Client: What surface does the binder cover on this helix-turn-helix transcriptional regulator from Bacillales?

Consultant: A largely hydrophobic face formed by helices and a connecting loop, with charged residues at its edges. The structures and all effects on binding are computer predictions, not measurements.

Client: The target sequence is: MSLGKRLKEAREKCGLSQKEAAEKLNITNKVLSTYERDYRDPDTETLKKLSDLYDVSTDFLLGRDQKKKHLSKLDETVNEAIEQLKNEETLLFMKDEEIDEETAHLIKQALINGIKYVDAMKKKE

The starting design, a 93-residue minibinder, is: SIEKKRKKLKKKIKKYLIAKFPAKYGYKLIVEYKLAKAEEEGSSEEEKEKIVRIAKRLNKEWKKDFEKAKKEVMEENEELAKLIEEEEKKENN

Folding the sequences together gives this model.
């Protein structure tokens, strides 16, 4: 995913048009469009202004978000464990059951909820 | 009906699978994830011990939920089997 695509996605999540965002940045709509289409890269100062306006980190815009890196490795490990779960099933009436996409999503969500629980309880203690 | 019971059993199977994953793998995955993040942030050993203590408490609850879900799916499967057997007796009469 390119820098330009990340800029466009972040802008749209804020509900801003290109014109509205350009006005807030004191640049032309045309200049912002060139950034979003990957025709030009913003300089570091402009990148900081974009990150502040869109309420995202510069690491996210550049694709270096460390939180995403840890979640990606976690997703890999979770997917491997889900595949192993099927092989470990001992209930005969379930041996041919496939873990569909909805069930796999809910399994991953249970882990995410556990992370949230640990964070919440850590604050209480 | 048998069809209604089969739908109910499939629902309980999904609930069982969703409970099984945290009970078998969840503790290790959460501890590894949270401790890696804590190490990167320079957290104290006391903060790391707190993470492990809380995760152990959660794991105990996950194992309880798994055993309950396992019991429910086994009971539902047994009820379906009995219903099928009763319907077969009616068709042979």
């Amino acid at each position: 995913m390119s820098l330009g695509k990340r800029l466009k996605e972040a802008r749209e999540k804020c509900g801003l048009s290109q014109k509205e965002a350009a006005e807030k940045l004191n640049i032309t709509n045309k200049v912002l469009s060139t950034y979003e289409r990957d025709y030009r890269d913003p300089d570091t100062e402009t990148l900081k202004k974009l990150s502040d306006l869109y309420d995202v980190s510069t690491d996210f815009l550049l694709g270096r978000d460390q939180k995403k890196k840890h979640l990606s490795k976690l997703d890999e490990t979770v997917n491997e464990a889900i595949e192993q779960l099927k092989n470990e099933e001992t209930l005969l009436f379930m041996k041919d059951e496939e873990i569909d996409e909805e069930t796999a999503h809910l399994i991953k969500q249970a882990l995410i909820n556990g992370i949230k629980y640990v964070d919440a309880m850590k604050k209480k203690e | 009906s048998i069809e209604k019971k089969r739908k109910k059993l499939k629902k309980k199977i999904k609930k069982y699978l969703i409970a099984k994953f945290p009970a078998k793998y969840g503790y290790k995955l959460i501890v590894e994830y949270k401790l890696a993040k804590a190490e990167e942030e320079g957290s104290s050993e006391e903060e790391k011990e707190k993470i492990v203590r809380i995760a152990k408490r959660l794991n105990k609850e996950w194992k309880k939920d798994f055993e309950k879900a396992k019991k429910e799916v086994m009971e539902e499967n047994e009820e379906l089997a009995k219903l099928i057997e009763e319907e077969e007796k009616k068709e042979n009469n």

What about E47T/N77V in the binder's second helix? Glu47 forms a salt bridge with target Lys122, and Asn77 touches target Phe93.

Consultant: Predicted binding is far weaker, and the binder cannot be placed reliably. Threonine cannot keep the charge pair, and both new side chains are beta-branched, which helices tend to disfavor. Either could be responsible.

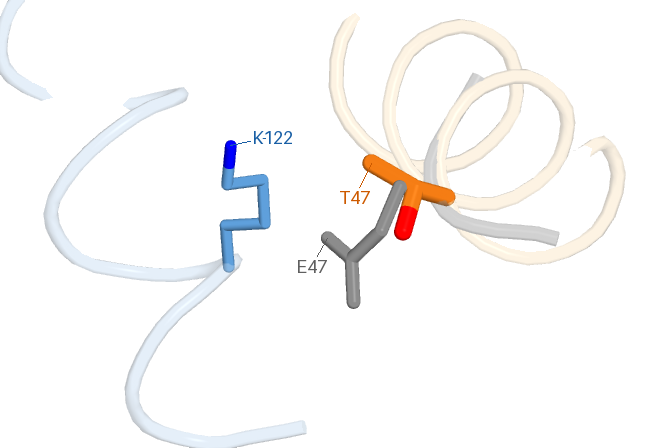
E47T near target Lys122, overlaid on the earlier pose, with the old side chain gray, the new one orange and target residues blue. In every panel, a dashed line is a polar contact in that particular model; the text goes by what most predictions agree on, which may be fewer bonds.

Client: And E40V/I54N? Glu40, in the first helix, hydrogen-bonds to target His70. Ile54, in the second, lies against target Tyr117, Val118, Met121, Lys122 and Glu125.

Consultant: This ranks far worse, with no dependable binding arrangement. Valine's side chain cannot hydrogen-bond, and polar asparagine probably suits that mostly nonpolar patch poorly.

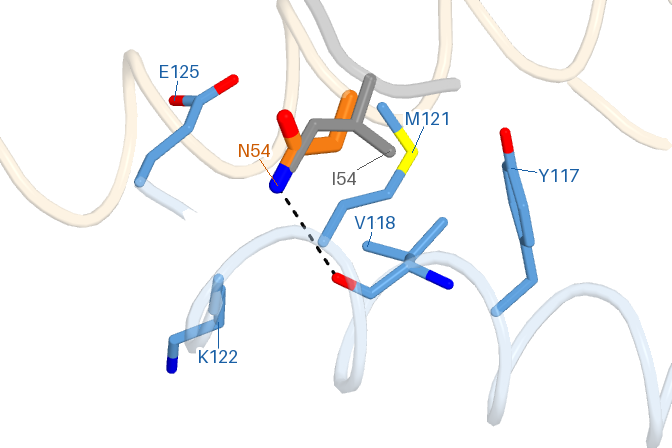
I54N beside target Tyr117, Val118, Met121, Lys122 and Glu125.

Client: In G26A/W62T, Gly26 grazes target Leu111, and Trp62 rests on target Gly114.

Consultant: Predicted binding is much weaker, and the complex is uncertain. A target glycine leaves room for a large ring that threonine probably cannot fill. Alanine might also crowd position 26.

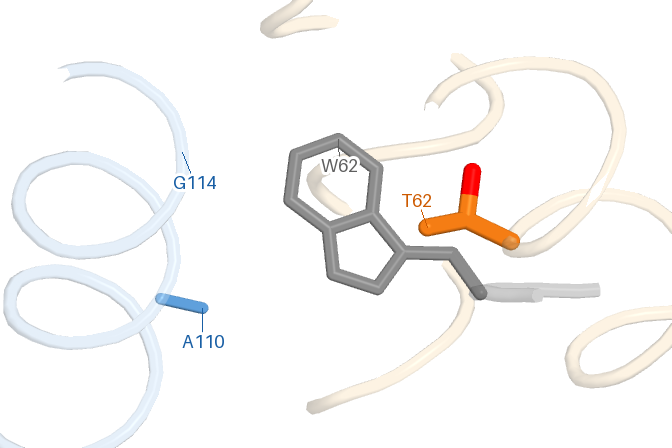
W62T with target Ala110 and Gly114.

Client: What of K14Q/Y25F, in the first helix? Lys14 pairs with target Asp100 and Glu102. Tyr25 contacts target Ala81 and Leu85 and hydrogen-bonds to Glu88.

Consultant: It ranks far worse, and no convincing complex emerges. The replacements remove a positive charge facing an acidic patch and a hydrogen-bonding hydroxyl; this variant cannot separate their effects.

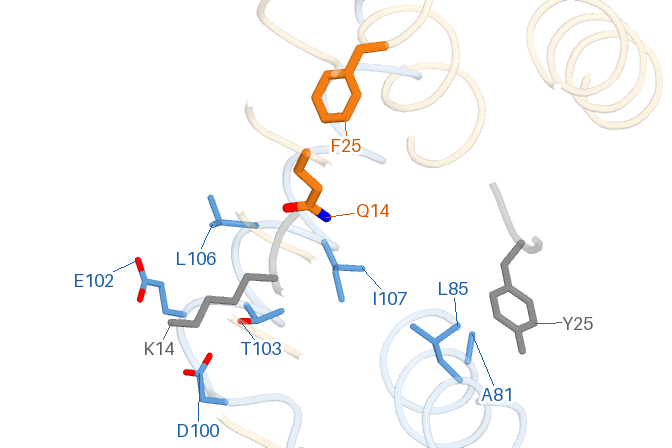
K14Q/Y25F overlaid on the earlier pose, near target Ala81, Leu85, Asp100 and Glu102.

Client: How about F21V/L29I? Phe21 meets target Val78, Ala81, Ile82, Leu85 and Ile107, while Leu29 meets target Thr77.

Consultant: Predicted binding is stronger, making this the current lead. Val21 keeps only Leu85 and Ile107, but Ile29 adds Val78. Binder Ile13, Ile18 and Pro22 also pick up target Glu97, Ile107 and Leu111, respectively. The helix may seat better overall, though neither replacement can claim the credit alone.

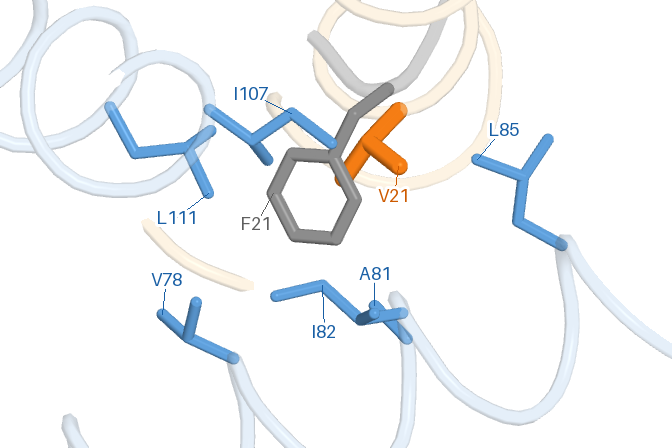
F21V among target Val78, Ala81, Ile82, Leu85 and Ile107.

Client: From there, K24L/I29G? Lys24 has a salt bridge to target Glu88, and Ile29 covers target Thr77 and Val78.

Consultant: That ranks far below the current lead. Leu24 makes no lasting target contact, Gly29 only brushes target Leu74, and binder Lys14 loses target Glu102. The lost charge pair and packing probably matter, and glycine may loosen the helix.

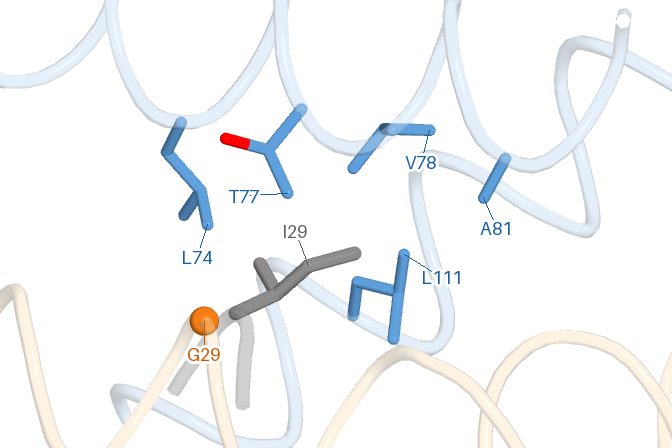
I29G near target Leu74, Thr77 and Val78.

Client: Take G26D/I54A. Gly26 just reaches target Leu111, and Ile54 sits on the target patch around Val118 and Met121.

Consultant: Predicted binding is far weaker, with no trustworthy placement. Aspartate brings charge beside a hydrophobic residue, and alanine offers little to cover the patch. Either might hurt.

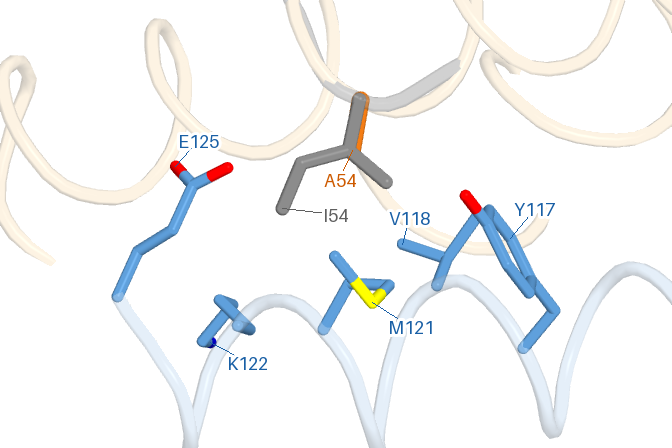
I54A overlaid on the earlier pose, by target Tyr117, Val118, Met121, Lys122 and Glu125.

Client: And I18T/E40D? Ile18 contacts target Leu106 and Ile107; Glu40 touches target Gln66 and hydrogen-bonds to His70.

Consultant: It ranks better and becomes the current lead. Thr18 keeps both leucine and isoleucine contacts, and the shorter Asp40 keeps His70 while leaving Gln66. Binder Lys14 gains a salt bridge to target Asp100, and binder Tyr33 reaches target Leu71. Smaller side chains may let their neighbors settle closer.

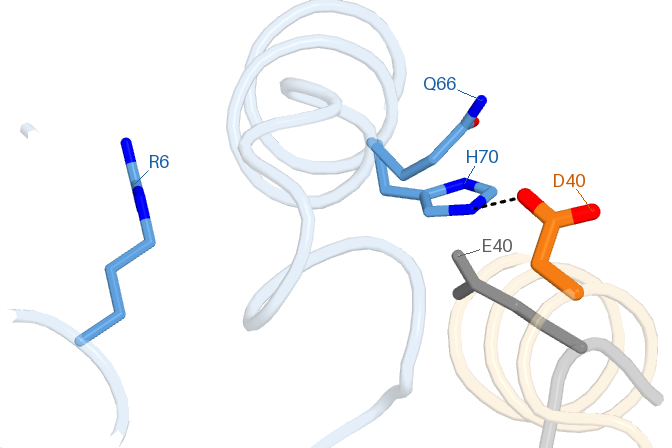
E40D with target Arg6, Gln66 and His70.

Client: What does P22L/I29L do? Pro22 touches target Leu111, and Ile29 lies on target Thr77 and Val78.

Consultant: Predicted binding is weaker. Leu22 adds target Ala110, while Leu29 trades Val78 for Leu111. Binder Tyr16 and Leu17 gain contacts, but Thr18 loses target Leu106, Lys20 its bridge to target Glu88, and Lys34 target Val118. Perhaps the helix shifts unfavorably.

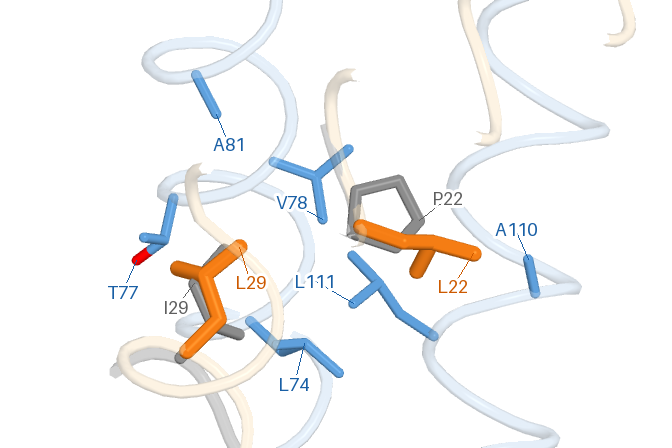
P22L/I29L near target Thr77, Val78, Ala110 and Leu111.

Client: Consider Y25F/I54W. Tyr25 contacts target Ala81 and Gln84 and hydrogen-bonds to Glu88; Ile54 meets target Tyr117, Val118, Met121 and Lys122.

Consultant: The ranking is about the same, so the current lead stays. Phe25 keeps its packing without the hydrogen bond. Trp54 covers the same patch and hydrogen-bonds to target Glu125. The hydroxyl looks dispensable, which casts suspicion on K14Q earlier, although tryptophan could be compensating here.

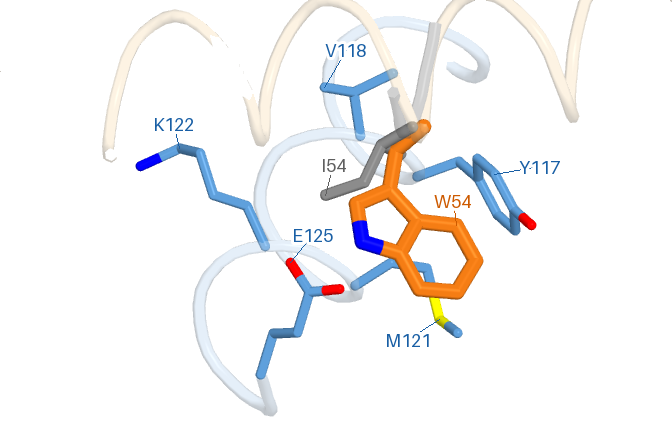
I54W against target Tyr117, Val118, Met121, Lys122 and Glu125.

Client: And L58H/N77I? Leu58 rests against target Gly114 and Tyr117, and Asn77 against target Phe93.

Consultant: It ranks far worse, without a credible binding position. Histidine may be too polar for leucine's place. This is also another beta-branched residue at 77, so the cause remains ambiguous.

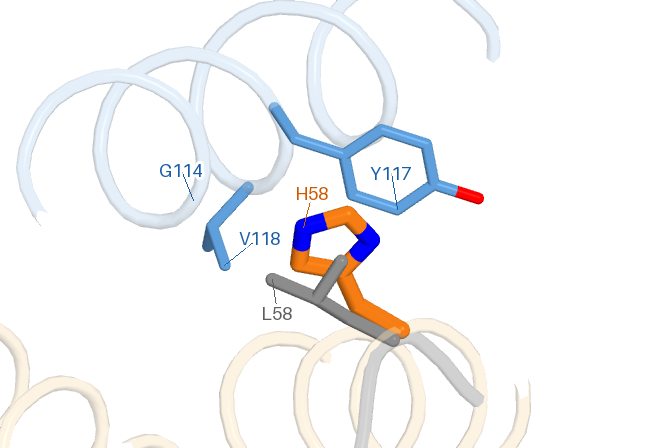
L58H near target Gly114, Tyr117 and Val118.

Client: How does A36S/E47D fare? Ala36 has marginal contact with target His70, and Glu47 bridges to target Lys122.

Consultant: Predicted binding is essentially unchanged, and neither is kept. Ser36 hydrogen-bonds to His70, while Asp47 touches Lys122 without the salt bridge. The gain and loss may cancel, or both may be minor.

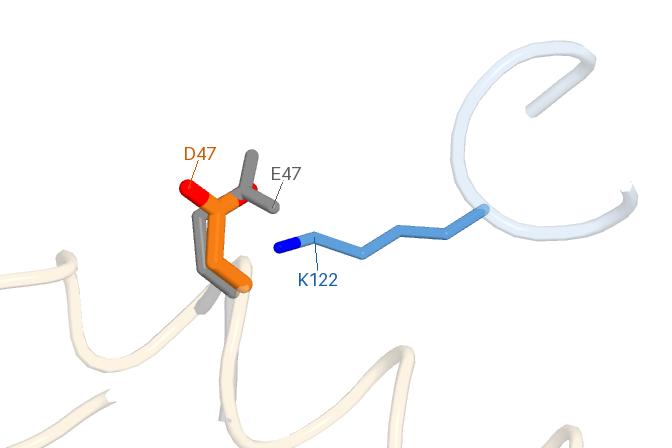
E47D beside target Lys122.

Client: What about T18Y/K50W? Thr18 contacts target Leu106 and Ile107. Lys50 lies along target Lys122 and forms a salt bridge with Glu125.

Consultant: The variant ranks far worse. Tyr18 keeps the same partners. Trp50 adds target Met121 and hydrogen-bonds to Glu125, while binder Ile54 loses Lys122. Crowding or the lost charge could contribute, but the contacts don't explain so large a drop.

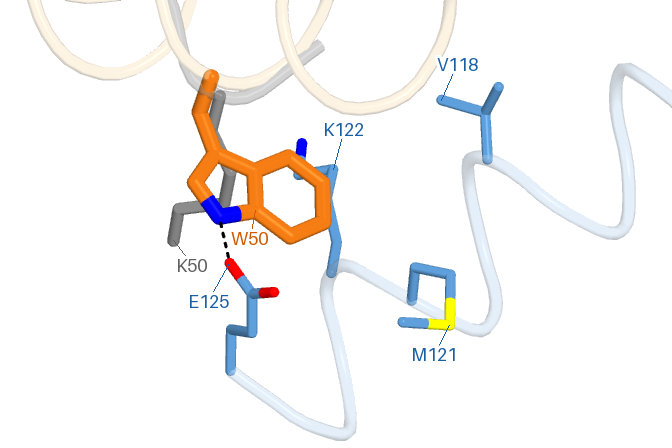
K50W with target Val118, Met121, Lys122 and Glu125.

Client: Then V21F/P22L? Val21 touches target Leu85 and Ile107, and Pro22 touches target Leu111.

Consultant: Predicted binding is stronger, and this is now the current lead. Phe21 adds target Ala81 and Ile82, Leu22 adds Ala110, and binder Lys20 hydrogen-bonds to the backbone of target Glu89, though some contacts elsewhere lapse. The pair probably fills the hydrophobic face better. Leu22 ranked worse alongside Val21 and Leu29, so its value may depend on its neighbors. Phe21's return also hints that Ile29 drove the earlier gain.

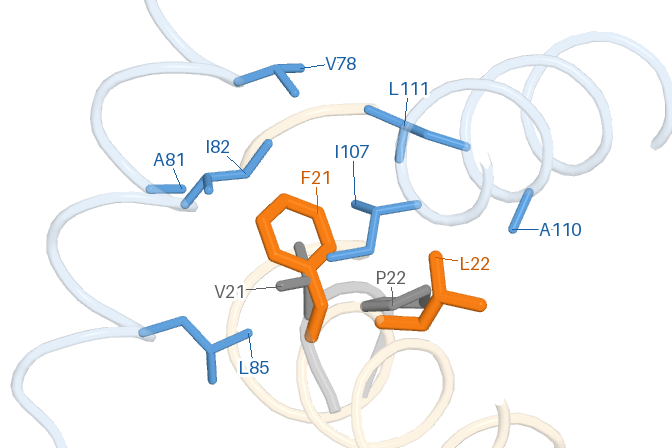
V21F/P22L among target Ala81, Ile82, Leu85, Ile107, Ala110 and Leu111.

Client: And L17Y/I54M? Leu17 meets target Met94 and Thr103; Ile54 spans the target patch from Tyr117 to Glu125.

Consultant: It ranks about level, leaving the current lead in place. Tyr17 trades Thr103 for target Ile99 and hydrogen-bonds to the backbone of Glu97. Met54 retains Val118, Met121 and Lys122. Both positions seem to accept other large side chains.

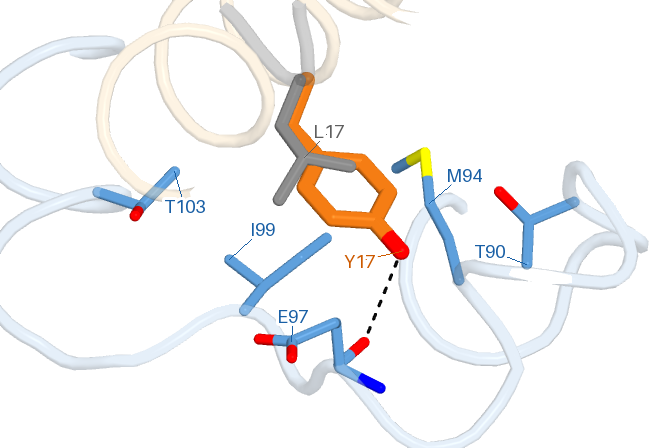
L17Y near target Met94, Glu97, Ile99 and Thr103.

Client: What happens with I13Y/L58S? Ile13 contacts target Met94 and Glu97, and Leu58 contacts target Gly114 and Tyr117.

Consultant: Predicted binding is weaker. Tyr13 keeps Met94 and hydrogen-bonds to target Thr90, but Ser58 scarcely reaches Tyr117. Binder Lys14 and Tyr16 lose packing, while Leu9 and Lys10 gain some. As with histidine, a polar residue at 58 may be costly, though neither variant isolates it.

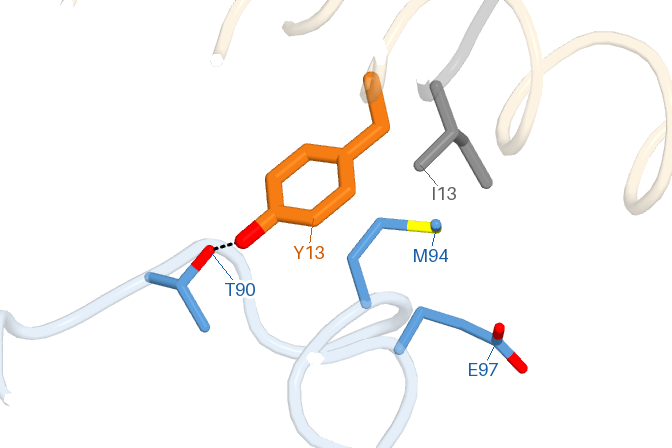
I13Y with target Thr90, Met94 and Glu97.

Client: Which design is best overall?

Consultant: The one carrying I18T/P22L/L29I/E40D, with Phe21 restored. It ranks far better than the start, and its predicted interface is confident.

Its sequence is: SIEKKRKKLKKKIKKYLTAKFLAKYGYKIIVEYKLAKAEDEGSSEEEKEKIVRIAKRLNKEWKKDFEKAKKEVMEENEELAKLIEEEEKKENN

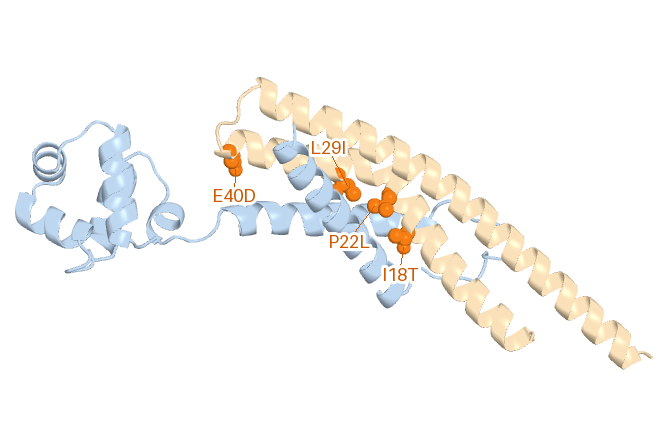
The final complex, with the target pale blue, the binder pale orange and side chains that differ from the start as orange spheres.

Client: So what does this target want from a binder?

Consultant: The predictions favor a hydrophobic center. On the first helix, Phe21, Leu22, Ile29 and Ile30, with aromatic rings at 25 and 33, cover the target face that includes Val78, Leu85, Ile107, Leu111 and Ile115. On the second, they favor a sizable nonpolar residue at 54, plus Leu58 and Trp62 over target Gly114.

Around the edge, they favor complementary polar groups: binder Lys14 toward target Asp100 and Glu102, Lys20 and Lys24 toward Glu88, Lys50 toward Glu125, and Asp40 toward His70.

Because replacements came in pairs, the cautions are tentative. The predictions argue against small or polar residues at 54, 58 and 62, glycine at 29, replacing Gly26, beta-branching at 77, adding bulky rings at 18 and 50 together, and removing those lysine charges.